Side-chain recognition at the surface of a winged helix-turn-helix protein

A tryptophan on one of the target's helices stands at the heart of this site, with other aromatic residues nearby and arginines on the flanking loops. The target is a winged helix-turn-helix domain-containing protein from Muribaculum intestinale, and its partner is a helical minibinder of 87 residues.

Target sequence: MVPIFTKFFYPVLKFLESGTVQNLKSAVLYVSDYFNLSDEDCQEKIKSGRATKVYDRVQWTMTYLKAAGLIISPKRGRYVITSKGKEVLNSDVTELNQKDLCKVSPEFEDFFHGKN

Starting binder: MKKELKKLFKLIDKQYKELEKQKEAMGEDLETLSDIMYYFKGFVKGIIGVDDEYLVSDLKDLRVKSGSAEEFKEKIIELIEEVKKES

Here is the predicted structure of the unmutated complex.
């Protein structure tokens, strides 16, 4: 069963912890193994059929982690962890949610809490 | 301004108005938002004339970073110009 969106934050960030540049396909492979997803899970589509649920949730995760300053995109479709992202991984957390991103990023909080 | 861009901007205005009424982005279904971004990509593809593989990812990024419809529209214009240079 494909996990809910927020369950992807930690394993995607963890995948990037080495500091090498990565793409979406590699992240999808990593999280599929991390969650021990079946072939059926990996083929499950979003409602429109335009993408798999896993791919779509990894893509949204990259967007959220980038908005929070935990990763950057040096080139379209490429991602690399920031020092802030590494600091988050150095804490004792093994899970991240949207509130955790708000704590580490005031700019992210403004976008998602409607504070202005 | 092209017809496709005008239609896209009208739909963006509608989406941000609906979000404002609900007062929370957290209540929005991300699969629904993905379907909207794929729908918006259709207009952008029509404007630039090619199906760029990164367009949906770009639109998701711009949508999250844009606190207003006007900001999102401005960034979409910039995206279109940038991608047209490369194609």
């Amino acid at each position: 069963m494909v996990p809910i969106f927020t369950k992807f934050f930690y394993p995607v960030l963890k995948f990037l912890e080495s500091g090498t540049v990565q793409n979406l396909k590699s992240a999808v492979l990593y999280v599929s193994d991390y969650f021990n997803l079946s072939d059926e899970d990996c083929q499950e589509k979003i409602k429109s059929g335009r993408a798999t649920k896993v791919y779509d949730r990894v893509q949204w995760t990259m967007t959220y982690l980038k908005a929070a300053g935990l990763i950057i995109s040096p080139k379209r479709g490429r991602y690399v962890i920031t020092s802030k992202g590494k600091e988050v991984l150095n804490s004792d957390v093994t899970e991240l949610n949207q509130k955790d991103l708000c704590k580490v990023s005031p700019e992210f909080e403004d976008f998602f809490h409607g504070k202005n | 301004m092209k017809k496709e861009l005008k239609k896209l901007f009208k739909l963006i205005d509608k989406q941000y108005k609906e979000l404002e009424k609900q007062k929370e982005a957290m209540g929005e279904d991300l699969e629904t938002l993905s379907d909207i971004m794929y729908y918006f990509k259709g207009f952008v593809k029509g404007i630039i004339g090619v199906d760029d593989e990164y367009l949906v990812s770009d639109l998701k990024d711009l949508r999250v970073k844009s606190g207003s419809a006007e900001e999102f529209k401005e960034k979409i214009i910039e995206l279109i110009e940038e991608v047209k240079k490369e194609s």

The binder's second and third helices face the target and meet around that tryptophan, W60. All structures here are computed, and every gain or loss in binding is a prediction rather than a measurement. Each mutant is made from the best design so far and compared with it. Substitutions are always in the binder.

Mutant 1. D52N and Y54R alter a loop aspartate that forms a salt bridge with target R76 and a tyrosine that lies against target R76 and G77. The mutant ranks far worse. It has no reliable placement on the target, plausibly because an acid is removed and a positive charge added beside the same arginine.

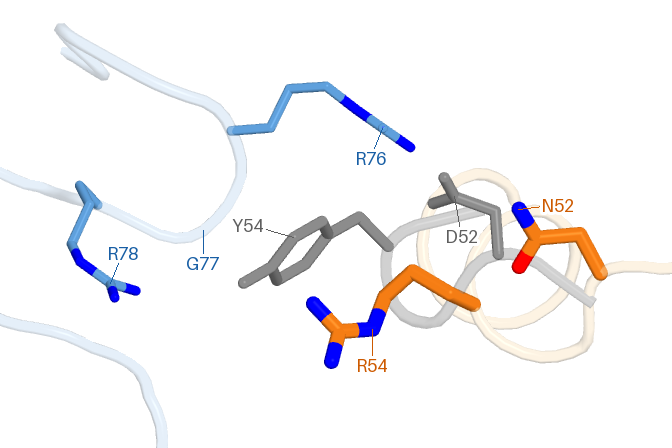
Y54R and D52N near target R76, G77 and R78, overlaid on the earlier pose, with old side chains gray, new ones orange and target residues blue. These views use one predicted model apiece and draw its polar contacts as dashes; the text goes by what most predictions agree on, which may be fewer bonds.

Mutant 2. D52T replaces the same partner of target R76, while D61N replaces an aspartate that hydrogen-bonds to target T63 and pairs with target K66. The modelled interface deteriorates sharply, and the binder's position becomes uncertain. Neither neutral replacement can form a salt bridge, a likely cause, though their shares cannot be separated.

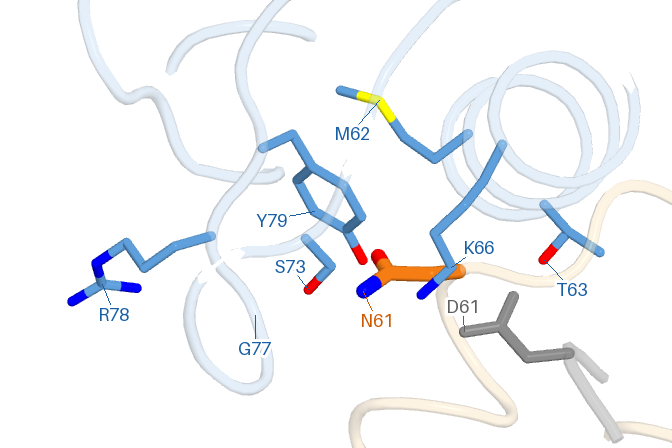
D61N near target T63, K66 and Y79, overlaid on the earlier pose.

Mutant 3. T32S changes a threonine with no lasting target contact, and Y38N a tyrosine resting on target R50. This pair ranks worse. Binder S32 grazes target K47 and binder N38 still meets R50, but binder S57 no longer packs against target Q59. A small amide probably covers the arginine less well than an aromatic ring does.

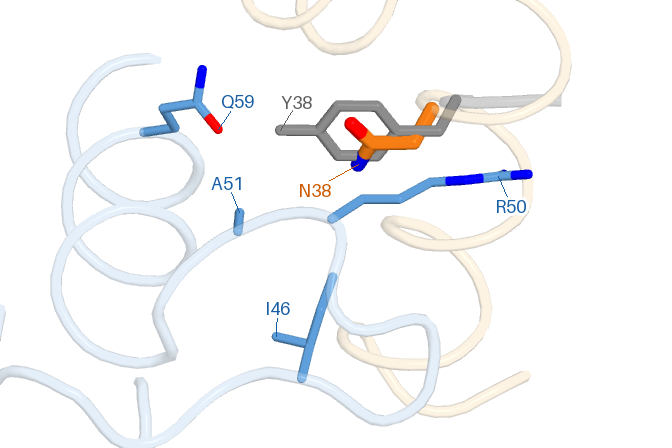
Y38N with target I46, R50, A51 and Q59.

Mutant 4. D58N neutralizes another aspartate paired with target R76, and K65I replaces a lysine that only brushes target F111. The result ranks far worse, with no dependable docking geometry. Since asparagine keeps the shape of aspartate, the lost charge is a natural suspect, although the isoleucine may contribute.

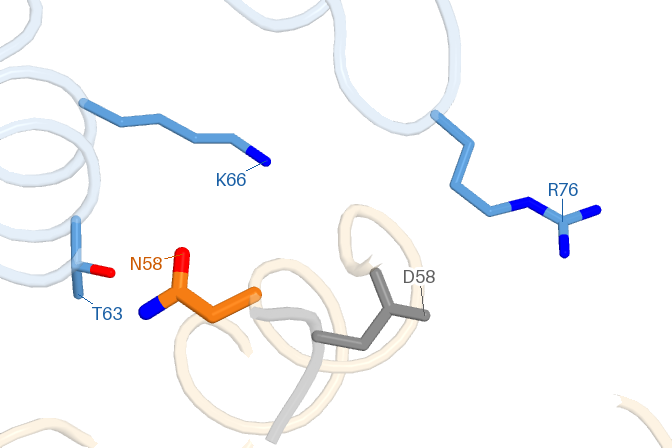
D58N with target T63, K66 and R76.

Mutant 5. D35A removes a hydrogen-bond partner of target S48, and Y54D removes the ring lying on target R76 and G77. The ranking is about level. Binder A35 scarcely reaches S48 and binder D54 touches only R76, while binder M26 and V64 settle against target F112 and F111, respectively. Neither original side chain seems essential, though these new contacts may offset a loss.

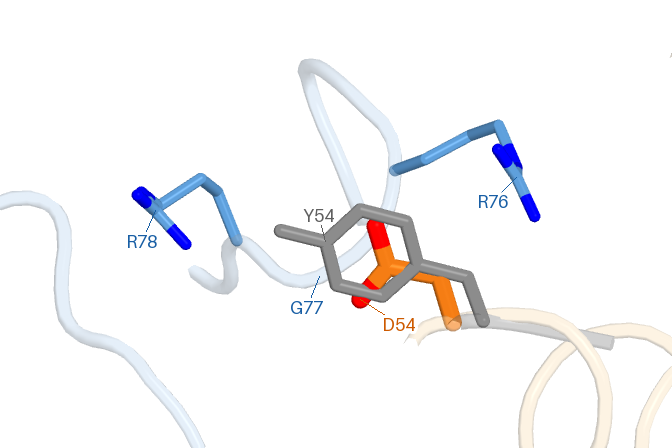
Y54D beside target R76, G77 and R78.

Mutant 6. Y54E and D58Y exchange the places of a ring and an acid, both of which contact target R76. The modelled interface deteriorates severely, leaving no trustworthy pose. Because mutant 5 tolerates an acid at binder position 54, suspicion falls on the loss of binder D58, whose carboxylate a nearby glutamate apparently cannot replace.

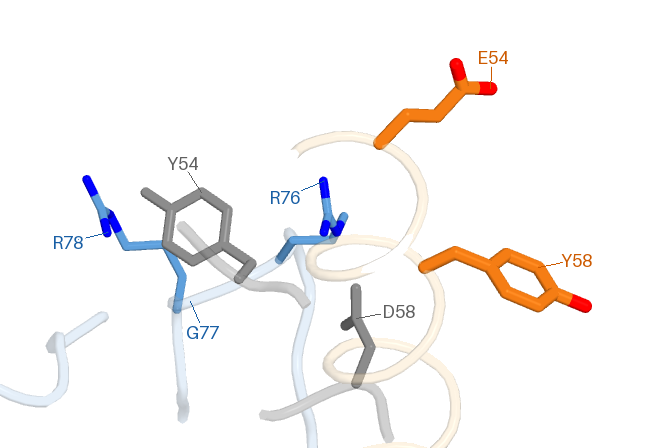
Y54E and D58Y near target R76, G77 and R78, overlaid on the earlier pose.

Mutant 7. L33I reshapes a leucine lying against target W60, and D35N changes the aspartate hydrogen-bonded to target S48. The ranking hardly moves. Both new side chains keep the old contacts, as expected if the tryptophan accepts either aliphatic shape and the serine needs no charged partner.

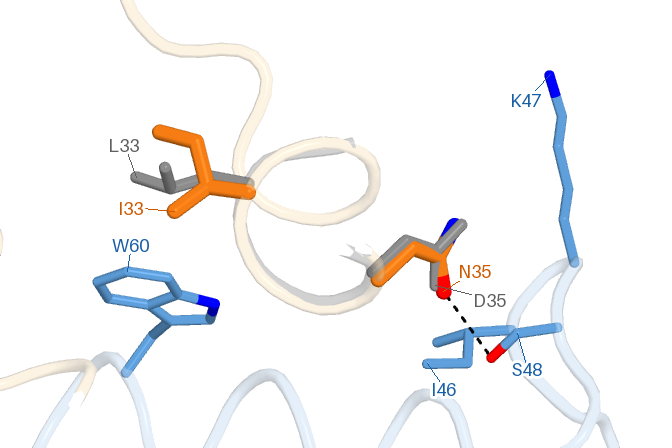
D35N and L33I with target I46, K47, S48 and W60.

Mutant 8. M26D changes a loop methionine without a regular target contact. K60W replaces a lysine that pairs with target D56, hydrogen-bonds to target Q59 and lies along Q59 and W60. The mutant ranks far worse, and the pose shifts. Binder D26 skims target F5, and the new tryptophan touches the lysine's former neighbours without its polar bonds. Binder D61 also loses its hydrogen bond to target T63, suggesting that the bulky ring pushes the helix out of place.

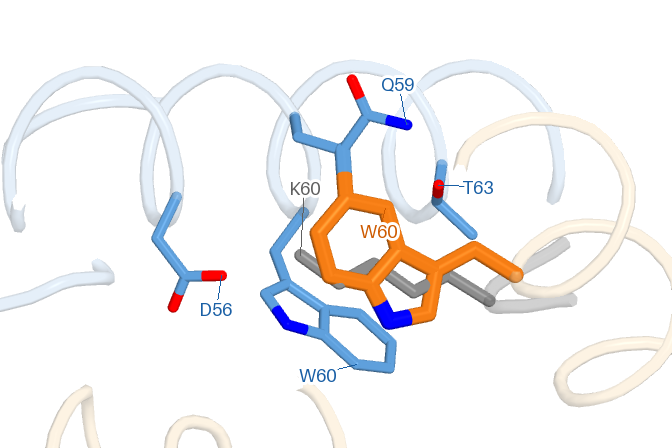
K60W among target D56, Q59, W60 and T63.

Mutant 9. L30M replaces a leucine that contacts target F5 and W60, and L55I one at the fringe of target R76. The modelled interface is essentially unchanged. Binder M30 keeps both aromatic neighbours and also reaches target Y64, while binder I55 stays marginal. This aromatic patch appears to accept either hydrophobic side chain.

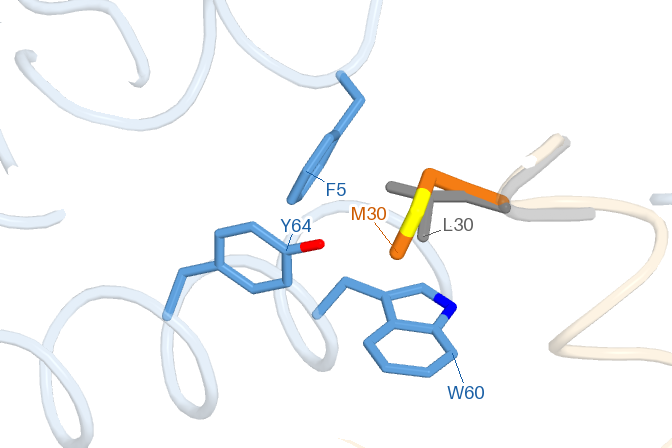
L30M against target F5, W60 and Y64.

Mutant 10. K60R alters the lysine bonded to target D56 and Q59, and D61Q the aspartate bonded to target T63 and K66. This combination ranks worse. Binder R60 preserves the lysine's interactions, but binder Q61 merely leans on K66, with neither hydrogen bond nor salt bridge. The glutamine is therefore the likelier cause.

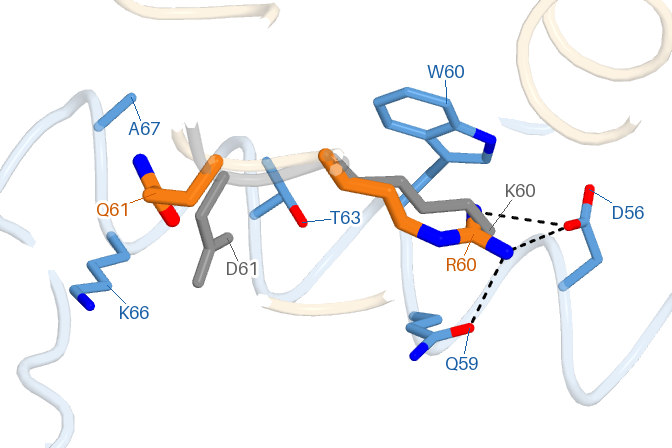
K60R and D61Q with target D56, Q59, W60, T63 and K66.

Mutant 11. Y38M removes the ring on target R50, and D52R reverses the charge of a partner of target R76. The mutant ranks far worse and cannot be placed with confidence. Repulsion between arginines is a plausible reason, in keeping with mutants 1 and 2, although the missing ring may add to the cost.

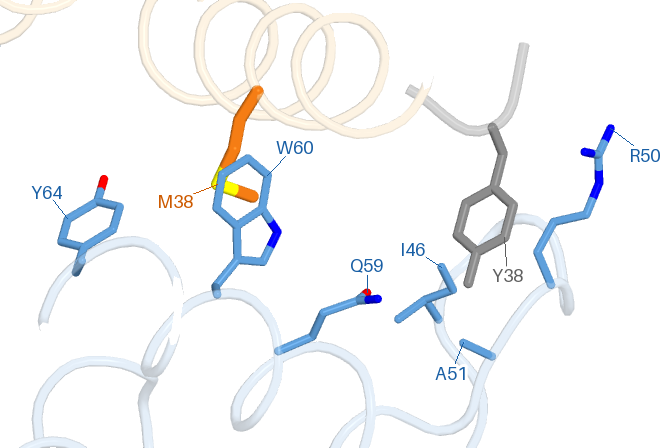
Y38M near target I46, R50 and A51, overlaid on the earlier pose.

Mutant 12. L33V shortens the leucine on target W60, and G42D adds a side chain where glycine makes no sustained contact. The modelled interface improves, and both substitutions are carried forward in the new best design so far. Binder V33 still meets W60, and binder D42 forms a salt bridge with target R50. That bridge is the likeliest benefit, even though binder K41 now sits near the same arginine. Binder K23 also hydrogen-bonds to target N116, and binder V64 contacts target F111.

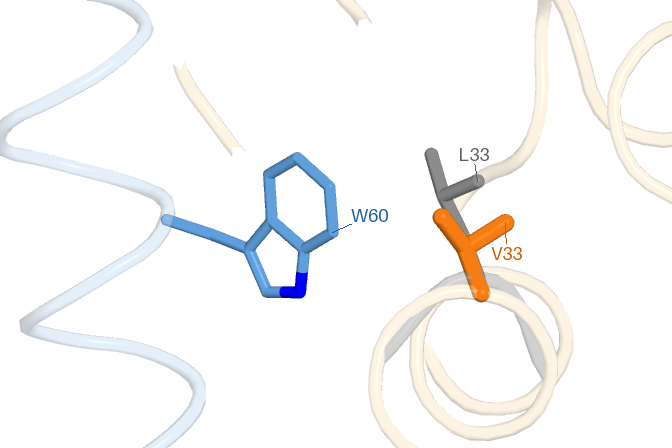
L33V beside target W60.

Mutant 13. E28K changes a loop glutamate with no persistent target contact, and L55K a leucine just within reach of target R76. The pair ranks far worse, and no clear pose emerges. Lost contacts offer little explanation, but added positive charge may be unwelcome near target K53, R57 and R76.

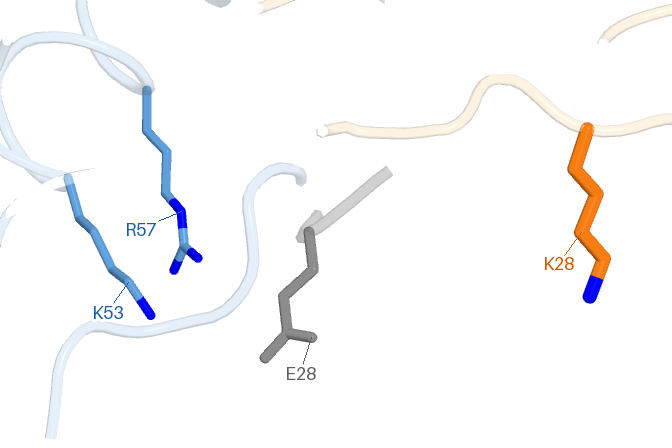
E28K near target K53 and R57, overlaid on the earlier pose.

Mutant 14. V33D replaces the valine against target W60, and Y54T the tyrosine over target R76 and G77. The modelled interface deteriorates greatly. Binder D33 remains against W60 and binder T54 against R76, but a salt bridge from binder E86 to R76 is lost. As mutant 5 manages without the tyrosine, the larger cost probably lies in stripping water from a carboxylate beside the indole ring.

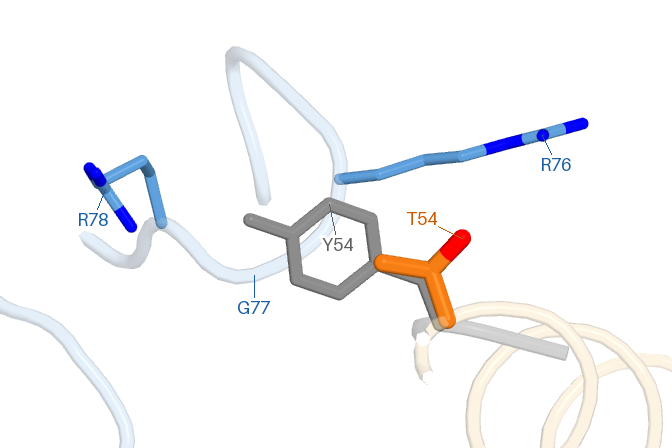
Y54T beside target R76, G77 and R78.

Mutant 15. I47L changes an isoleucine with no consistent target contact, and V64L lengthens a valine touching target T63 and F111. The mutant ranks better and becomes the best design so far, with both substitutions retained. Binder L47 still has no regular partner on the target, whereas binder L64 extends to target Y64 and F112. Fuller packing in this aromatic pocket probably explains the gain. Binder K41 also moves clear of target R50, and the bond from binder K23 to target N116 lapses.

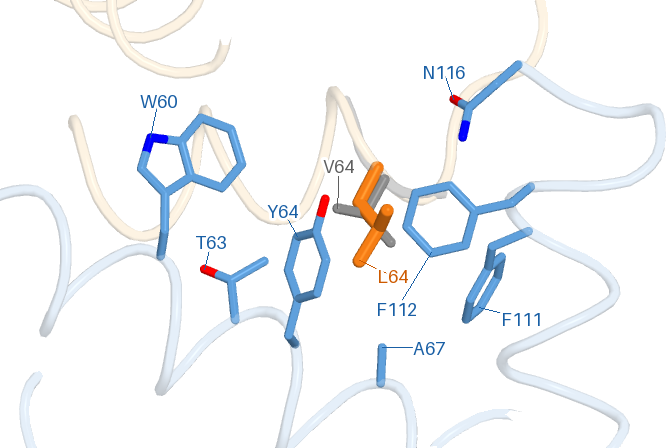
V64L among target T63, Y64, F111 and F112.

Mutant 16. L5A and M26E replace hydrophobic residues, neither in steady contact with the target. The design ranks worse. The new side chains also stay off the target, while binder L30 loses touch with target Y64 and binder E31 and D35 gain contacts. Any effect seems indirect, perhaps through the binder's own packing.

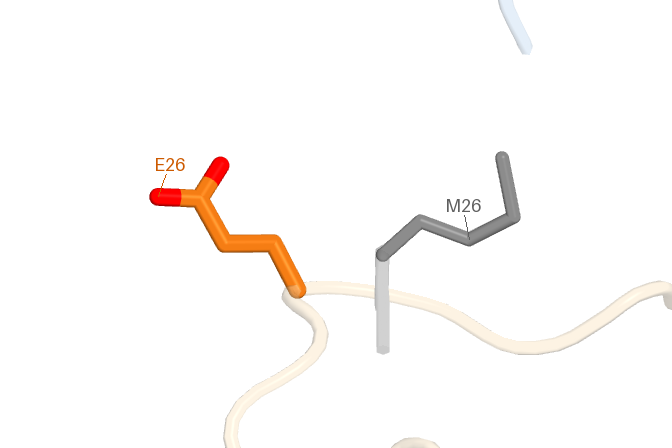
M26E, with the old binder overlaid on the new pose and no target residue close enough to draw.

Mutant 17. T32A and E70K likewise alter residues without a stable target contact, the latter in the fourth helix. This mutant ranks far worse. Neither replacement engages the target, and binder L30 again parts from target Y64 amid small gains elsewhere. The contacts do not explain so large a drop, though added positive charge may contribute.

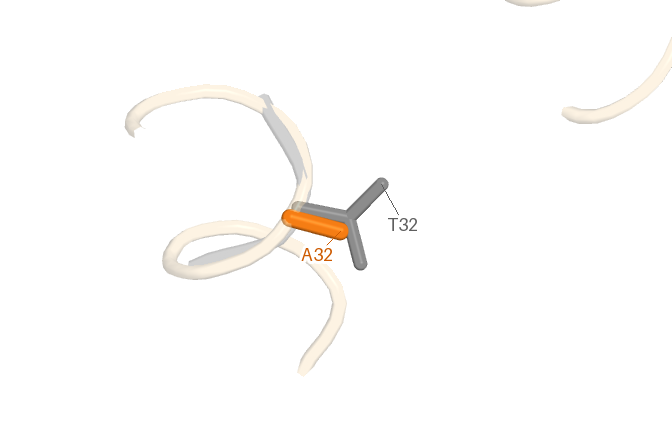
T32A, with no target residue close enough to draw.

Mutant 18. M26E again replaces the loop methionine, which has no fixed partner, and D61E lengthens the aspartate bonded to target T63 and K66. The modelled interface deteriorates. Binder E26 brushes target F5, and binder E61 keeps the salt bridge to K66 but not the hydrogen bond to T63. Binder E86 also loses target R76. Aspartate may have the better reach, but M26E appears in mutant 16 too and could share the blame.

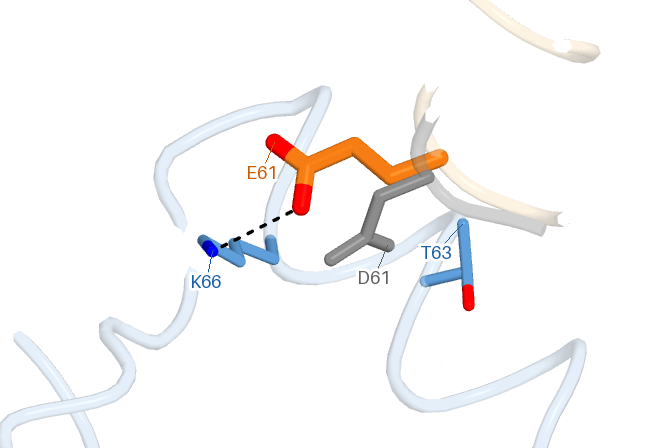
D61E with target T63 and K66.

The best design overall is mutant 15, which carries L33V, G42D, I47L and V64L. It ranks far better than the starting binder, and its interface is predicted with confidence.

Final binder: MKKELKKLFKLIDKQYKELEKQKEAMGEDLETVSDIMYYFKDFVKGLIGVDDEYLVSDLKDLRLKSGSAEEFKEKIIELIEEVKKES

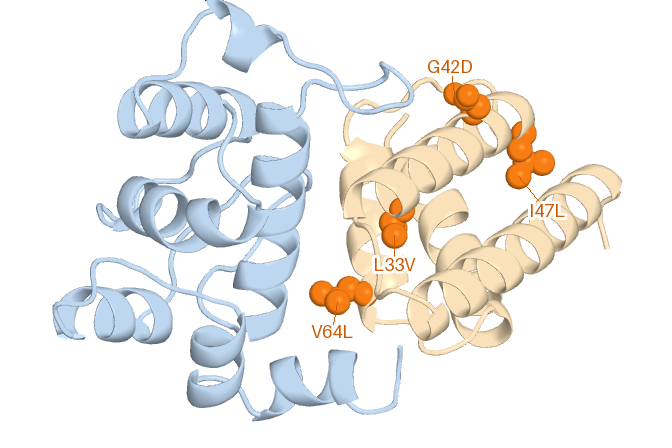
The whole final complex, with the target pale blue, the binder pale orange and the side chains that differ from the start as orange spheres.

The predictions favor a hydrophobic centre bordered by well-placed charges, although paired substitutions leave each individual role an inference. Target F5, W60 and Y64 suit leucine or methionine at binder position 30, and W60 suits an aliphatic residue at binder position 33. Leucine at binder position 64 fills the pocket beside target Y64, F111 and F112.

Around this centre, the models favor aspartates at binder positions 52 and 58 for target R76, at 61 for target T63 and K66, and at 42 for target R50, which also takes the ring of binder Y38. Binder position 60 needs lysine, or possibly arginine, to meet target D56 and Q59. Binder S34 hydrogen-bonds to target D56 and W60 but is never varied, and binder positions 35 and 54 allow some latitude.

The predictions disfavor neutralizing the acids that face target R76 and K66, adding positive charge near this basic surface, and placing a bulky ring at binder position 60 or an acid at binder position 26 or 33.